Side-chain substitutions in a minibinder against a DUF2845 domain-containing protein

The surface covered by the binder on this DUF2845 domain-containing protein consisted of several β-strands, neighbouring loops and a helical stretch near the N terminus. Variants of a 94-residue minibinder were each made from, and compared with, the best design so far, termed the reference. All structures and binding effects were predicted computationally; none was measured by experiment.

Target sequence: MNRRVSALLLCLSLDALHAEASSTYRCNSRLVSLDATTAEVRSKCGEPASSSMAGYKEIIDEYGYRQEVPVEEWVYGPNHGMLHFLRFEGSRLRQIDSQRGN

Starting binder, the first reference: DIKEFLKSLGFEEVKDEDGDPVLIRKLKDKNGNELALAFKIDKNGTIVFEVAYIKNGEIEYMFAYLLDDDYGLPPTEEDIKKAIKEALEFFKSQ

Structure prediction before any mutation:
Amino acid sequence: MNRRVSALLLCLSLDALHAEASSTYRCNSRLVSLDATTAEVRSKCGEPASSSMAGYKEIIDEYGYRQEVPVEEWVYGPNHGMLHFLRFEGSRLRQIDSQRGN
Amino acid sequence: DIKEFLKSLGFEEVKDEDGDPVLIRKLKDKNGNELALAFKIDKNGTIVFEVAYIKNGEIEYMFAYLLDDDYGLPPTEEDIKKAIKEALEFFKSQ
Repeated sequence: MNRRVSALLLCLSLDALHAEASSTYRCNSRLVSLDATTAEVRSKCGEPASSSMAGYKEIIDEYGYRQEVPVEEWVYGPNHGMLHFLRFEGSRLRQIDSQRGN
Repeated sequence: DIKEFLKSLGFEEVKDEDGDPVLIRKLKDKNGNELALAFKIDKNGTIVFEVAYIKNGEIEYMFAYLLDDDYGLPPTEEDIKKAIKEALEFFKSQ
């Protein structure tokens, strides 16, 4: 198979590598990627349009202990018609959801 | 191993701009709407799962998240199948 099949994600912006860009959020000509801290995202992207606490999540830390970490959701945009929802768990960006604001 | 498993499910390997492998598959429904699925594997073995729902040639919804990082373990074949199944269920709910 060749690079043309991966271009399905490219049809949306004409860039061959948008699979990586989908795991990143572009703001003000800067990029933040998954696992970025809240501080990094705020520094690069400014204050979100809205933010909320979405509860707590139990994780296993690097030492094997169960921890509860806060879950936050920040909203940026609309940018080019898209809203971007950034989900942080323990101040780390774990998920980026983008949807068209109709 | 994970790359070969994904290829067995119809995914195709490409490289992102950093040279990391990305395994990509596109599905269509009867109305021509598309669901694009991608697994990005970084140099540390961390896997990002990405989904884009495309309607009328435009992204209506997309998401990306770190697969199985809550437990610090690499994803299993079952975890991958579960992620794909959940994306397909999301697609059907649209």

Substituting binder Ile59 to Leu, in the fifth strand, reduced predicted binding. Neither design could be placed reliably on the target, so contacts offered no explanation.

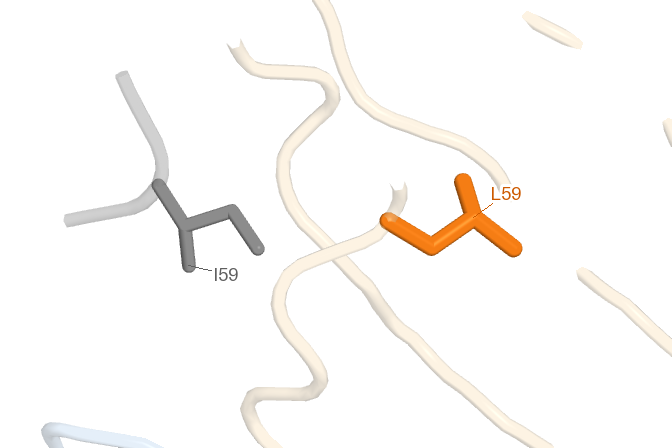
Ile59 to Leu, with the old binder laid onto the new pose, the old side chain gray and the new orange; target residues, blue elsewhere, are too distant to appear. Each close-up shows one of several predicted models, with close polar atoms joined by dashes; the text follows the consensus of the predictions, so the two can differ.

Predicted binding was also weaker with Tyr61 to Pro and Met62 to Asn, further along that strand. The pose remained uncertain. Proline lacks an amide hydrogen and may have disturbed the strand, although its effect was not isolated.

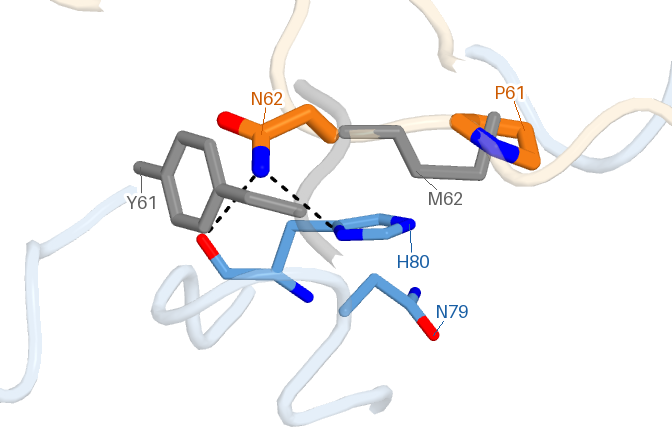
Tyr61 to Pro and Met62 to Asn near target Asn79 and His80, with the old binder laid onto the new pose.

Ile54 to Arg, in the fourth strand, left predicted binding essentially unchanged. The arginine formed a salt bridge with target Asp15, but this brought no evident advantage, and the starting design remained the reference.

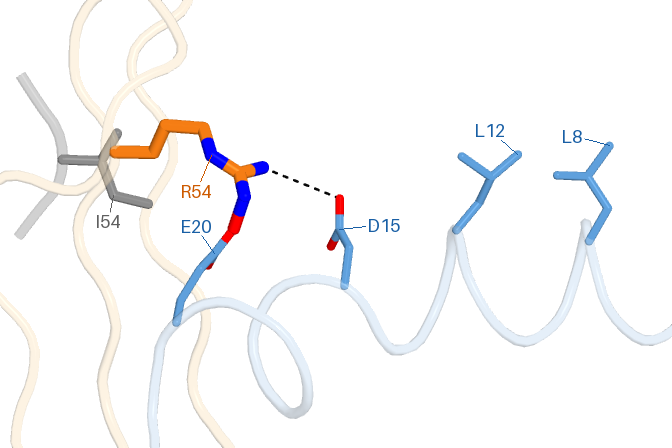
Ile54 to Arg, with target Leu8, Leu12, Asp15 and Glu20.

Phe63 to Lys, in the fifth strand, improved predicted binding. Whereas the reference had no dependable pose, the lysine lay against target Gln95 and Asp97. A flexible, positive side chain probably suited this polar, acidic patch better than an aromatic ring, even without a salt bridge. This variant became the reference.

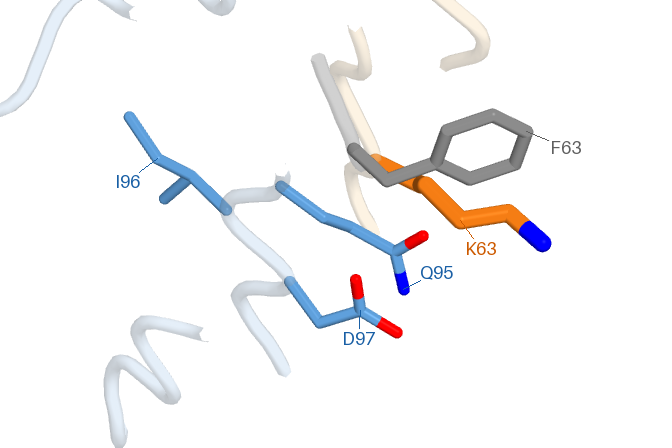
Phe63 to Lys, with target Gln95, Ile96 and Asp97.

With Tyr61 to Arg and Leu66 to Ile, both in the fifth strand, predicted affinity rose sharply. Tyr61 had touched and hydrogen-bonded to target Asp97; arginine formed a salt bridge with it and rested against target Gln99. Ile66 preserved the leucine's contacts with target Leu34 and Arg94, including a backbone hydrogen bond to the latter. The binder shifted, giving up contacts with target Ala7, Leu8 and Leu12. Charge pairing and isoleucine's preference for strands could each have contributed, and both substitutions were carried forward.

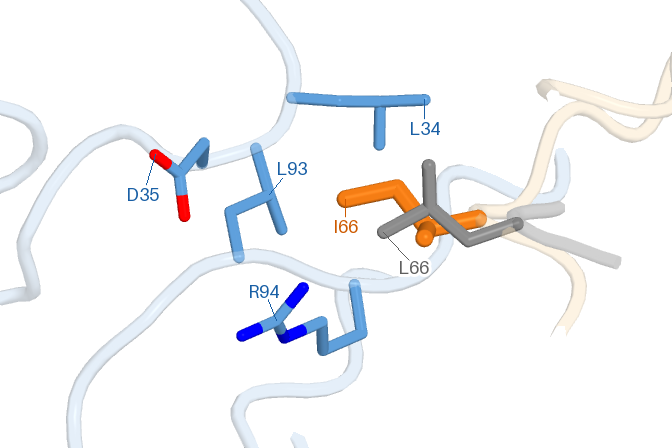
Leu66 to Ile, with target Leu34, Asp35, Leu93 and Arg94.

Leu73 to Arg, in the loop after the fifth strand, made predicted binding stronger and was added to the reference. Both side chains lay against target Ile60, but the pose moved and binder Met62 gained contact with target Ser22. Arginine may have preserved the packing through its aliphatic stem while presenting a better tip to solvent.

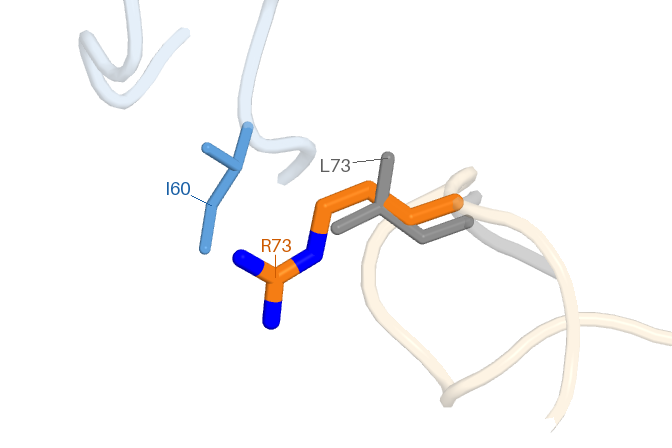
Leu73 to Arg beside target Ile60.

Combining Glu50 to Asp with Ile59 to Leu greatly reduced predicted binding. In the fourth strand, Glu50 had only grazed target Ser22 and Ser23, whereas aspartate hydrogen-bonded to Ser22. Leu59 kept a backbone hydrogen bond to target Arg100 and reached target Met82, and in the altered pose binder Tyr71 met target Arg66. These added contacts did not explain the loss.

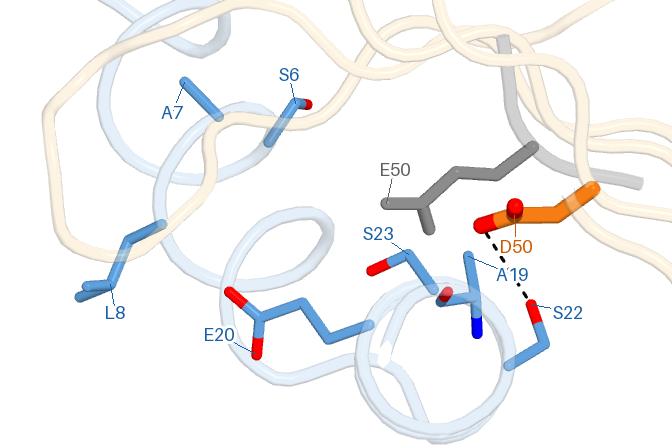
Glu50 to Asp, with target residues including Ser22 and Ser23.

Predicted affinity fell steeply with Val14 to Ile and Asp68 to Trp. Position 14, in the first strand, made no persistent target contact in either form. Loop residue Asp68 had formed salt bridges with target Lys57 and Arg94, despite lying near target Glu89. Tryptophan found no lasting partner, and binder Arg73 left target Ile60 as the pose changed. The lost salt bridges seemed the likelier cause.

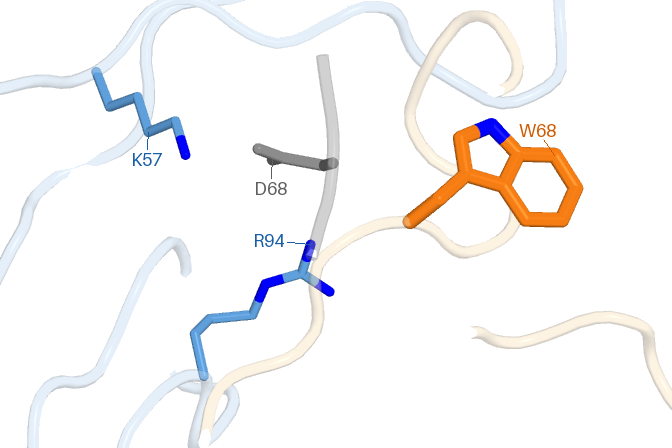
Asp68 to Trp, with target Lys57 and Arg94.

Ile24 to Leu together with Arg61 to His left predicted binding about the same, and neither was retained. In the second strand, leucine lost the isoleucine's contacts with target Leu10 and Leu14. Histidine replaced the salt bridge to target Asp97 with a hydrogen bond and still touched target Gln99. Unless the substitutions offset each other, neither the helix contact nor that salt bridge was essential.

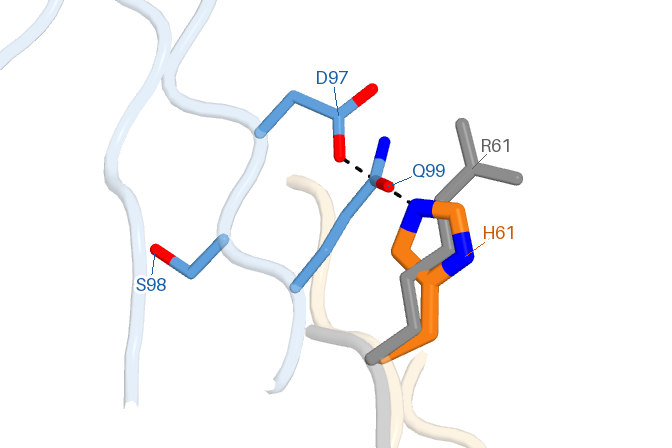
Arg61 to His, with target Asp97, Ser98 and Gln99.

The pairing of Ile24 to Met and Met62 to Asp gave much weaker predicted binding. In the reference, Ile24 touched the target helix, while Met62 lay against target Ser22 and paired its backbone with target Ser98. The variant could not be positioned with confidence. A short, charged residue within the pairing strand was a plausible cause, though Met24 could have contributed.

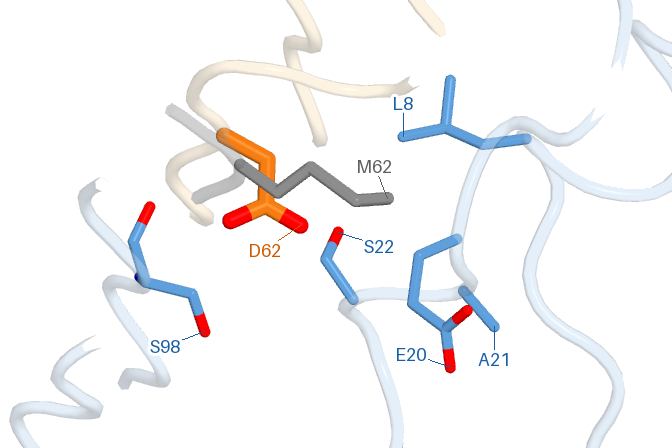
Met62 to Asp, laid onto the earlier design's pose, with target Leu8, Glu20, Ala21, Ser22 and Ser98.

Predicted binding was effectively unchanged by Ala52 to Lys, in the fourth strand. Alanine had made no consistent contact, and lysine only brushed target Ser22 in a shifted pose, suggesting a peripheral position. The reference was kept.

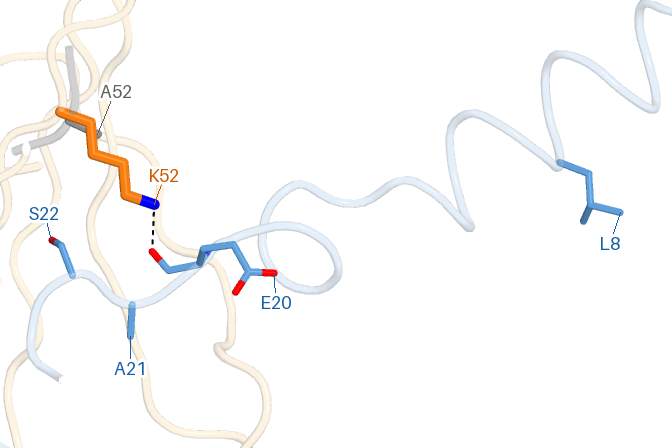
Ala52 to Lys, with target Leu8, Glu20, Ala21 and Ser22.

Met62 to Glu alone caused a large fall in predicted affinity. The contact with target Ser22 and the backbone bond to target Ser98 survived, although binder Arg73 lost its contact with target Ile60. Local contacts thus explained little; the cost may have come from partly burying a carboxylate where a nonpolar chain had been.

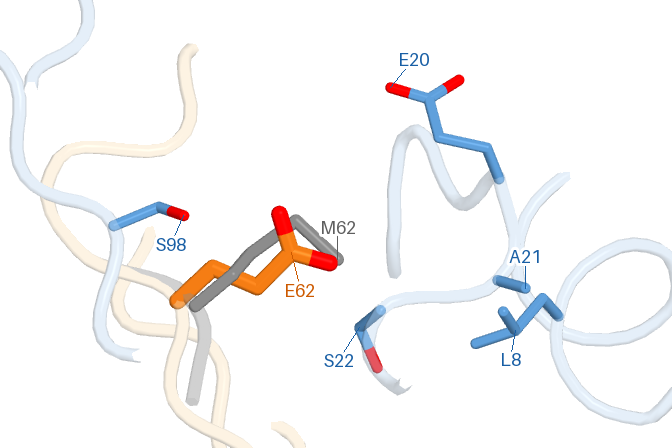
Met62 to Glu, with target Leu8, Glu20, Ala21, Ser22 and Ser98.

Glu50 to Ile with Gly72 to Pro markedly reduced predicted binding. Ile50 settled against target Ala19 and Ser22, while loop position 72 exchanged a glancing contact with target Lys57 for packing against target Ile60. In the new pose, the salt bridge to target Lys57 passed from binder Asp68 to Asp69, and binder Tyr71 lost target Glu58. Proline may have distorted a loop that relied on glycine's flexibility, but the two effects were not separated.

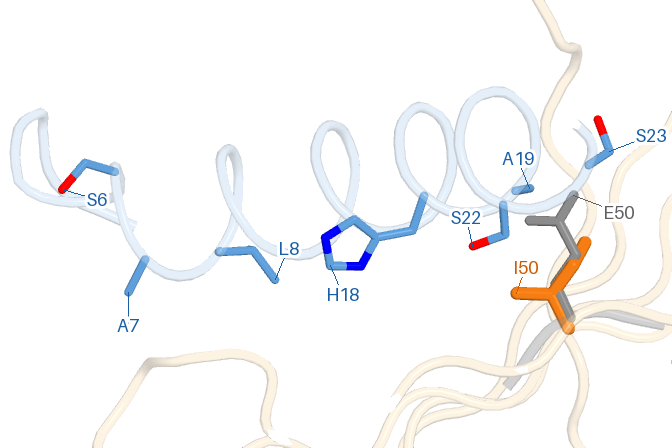
Glu50 to Ile, with target residues including Ala19, Ser22 and Ser23.

For Ala52 to Pro with Glu60 to His, predicted binding was far weaker. Position 52 still lacked a stable contact, and position 60 kept its backbone bond to target Arg100. The binder moved, however, and its Tyr71 lost both packing with target Glu58 and a backbone bond to target Ile60. Proline may have deformed the fourth strand, although a histidine effect could not be excluded.

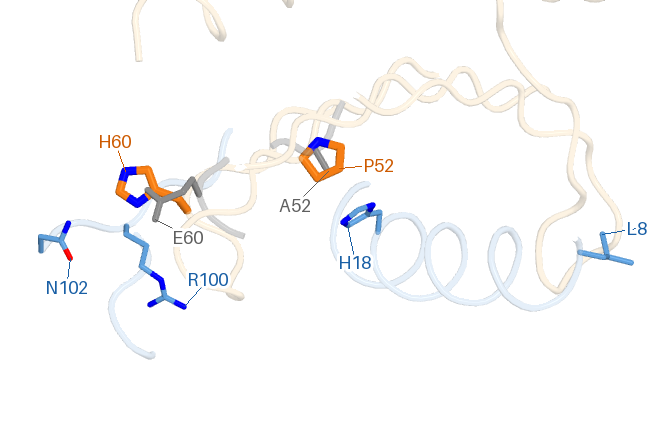
Ala52 to Pro and Glu60 to His, with target Leu8, His18, Arg100 and Asn102.

Lys40 to Leu and Ile66 to Val together lowered predicted affinity substantially. Third-strand position 40, previously without a regular partner, met target Arg4 in a changed pose. Valine kept the contacts with target Arg94 but no longer reached target Leu34. Being one carbon shorter, it perhaps underfilled this hydrophobic site, though Leu40 may also have mattered.

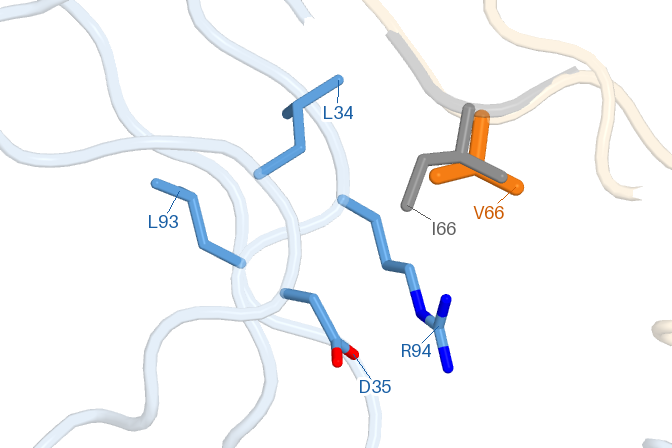
Ile66 to Val, with target Leu34, Asp35, Leu93 and Arg94.

Binder Ile59 to Gln reduced predicted binding. Its backbone hydrogen bond to target Arg100 persisted, leaving no explanation in the contacts. Since leucine had also fared poorly here, the β-branched shape of isoleucine may have supported the strand.

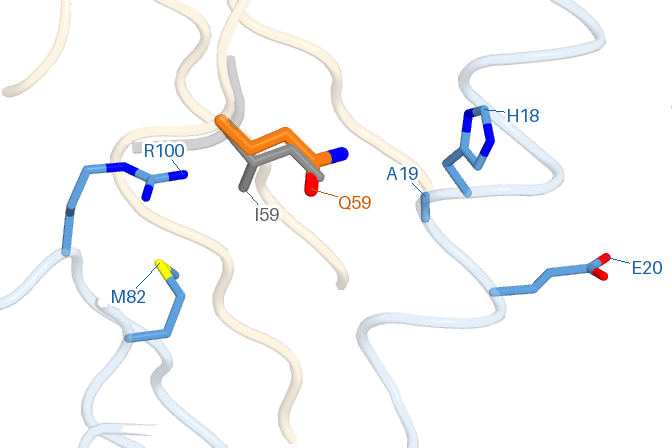
Ile59 to Gln, with target residues including Met82 and Arg100.

Ala52 to Ile made no appreciable difference to predicted binding and was not adopted. Neither residue engaged the target consistently. As the pose shifted, binder Val22 and Glu50 gained contacts with target His18 while binder Met62 lost target Ser22, changes that may have balanced.

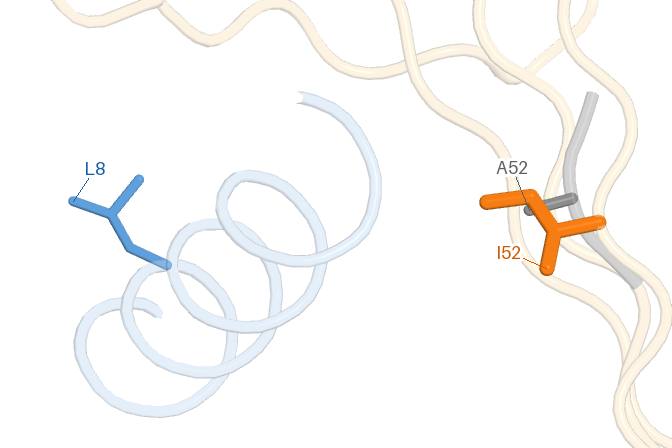
Ala52 to Ile, with target Leu8.

With Met62 to His, predicted affinity fell considerably. The backbone bond to target Ser98 remained, but packing against target Ser22 disappeared, and a new hydrogen bond from binder Glu50 to the backbone of target Ser23 did not compensate. Like the other replacements at this position, histidine probably lacked methionine's combination of flexibility and nonpolar character.

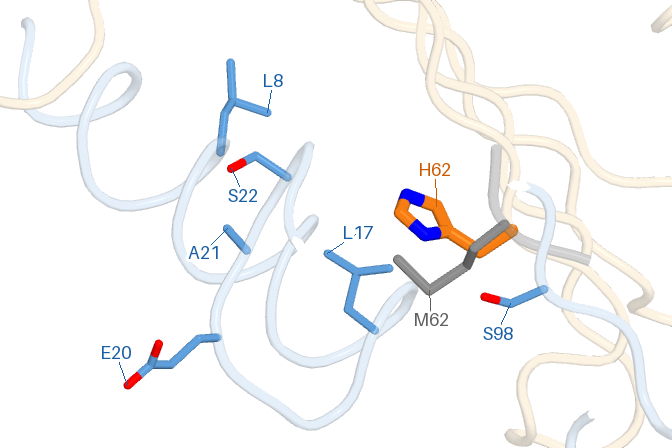
Met62 to His, with target residues including Ser22 and Ser98.

The best design overall carried Tyr61 to Arg, Phe63 to Lys, Leu66 to Ile and Leu73 to Arg. Its predicted binding was far stronger than that of the start, and its interface was modelled with confidence.

Final sequence: DIKEFLKSLGFEEVKDEDGDPVLIRKLKDKNGNELALAFKIDKNGTIVFEVAYIKNGEIERMKAYILDDDYGRPPTEEDIKKAIKEALEFFKSQ

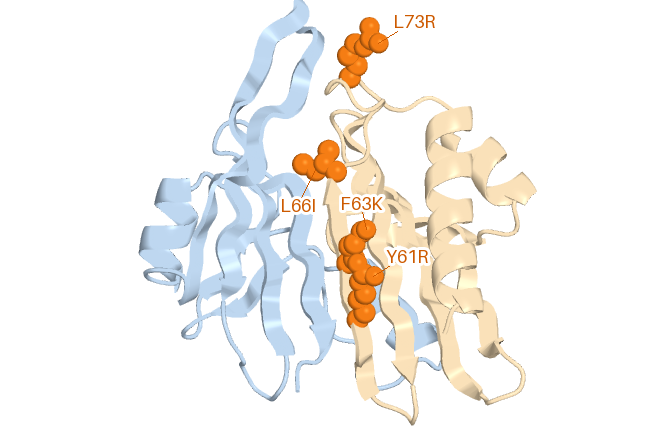
The final complex, with the target pale blue, the binder pale orange and side chains that differ from the start as orange spheres.

The predictions favored a binder whose fifth strand paired with the target, the backbones of binder residues 60, 62, 64 and 66 bonding to target Arg100, Ser98, Ile96 and Arg94, respectively. Along this binder strand they favored isoleucine at 59, methionine at 62, lysine over phenylalanine at 63, a partner for target Asp97 such as arginine or histidine at 61, and probably a hydrophobic residue at 66 long enough to reach target Leu34. In the following binder loop, the preferred arrangement had Asp68 bridging target Lys57 and Arg94, with Tyr71 and Arg73 against target Ile60. Binder position 52 tolerated lysine or isoleucine without gain. The clearest thing to avoid was a polar or charged residue at 62; paired substitutions also argued, less directly, against proline in the strands or at 72, a bulky aromatic at 68, and replacing Glu50.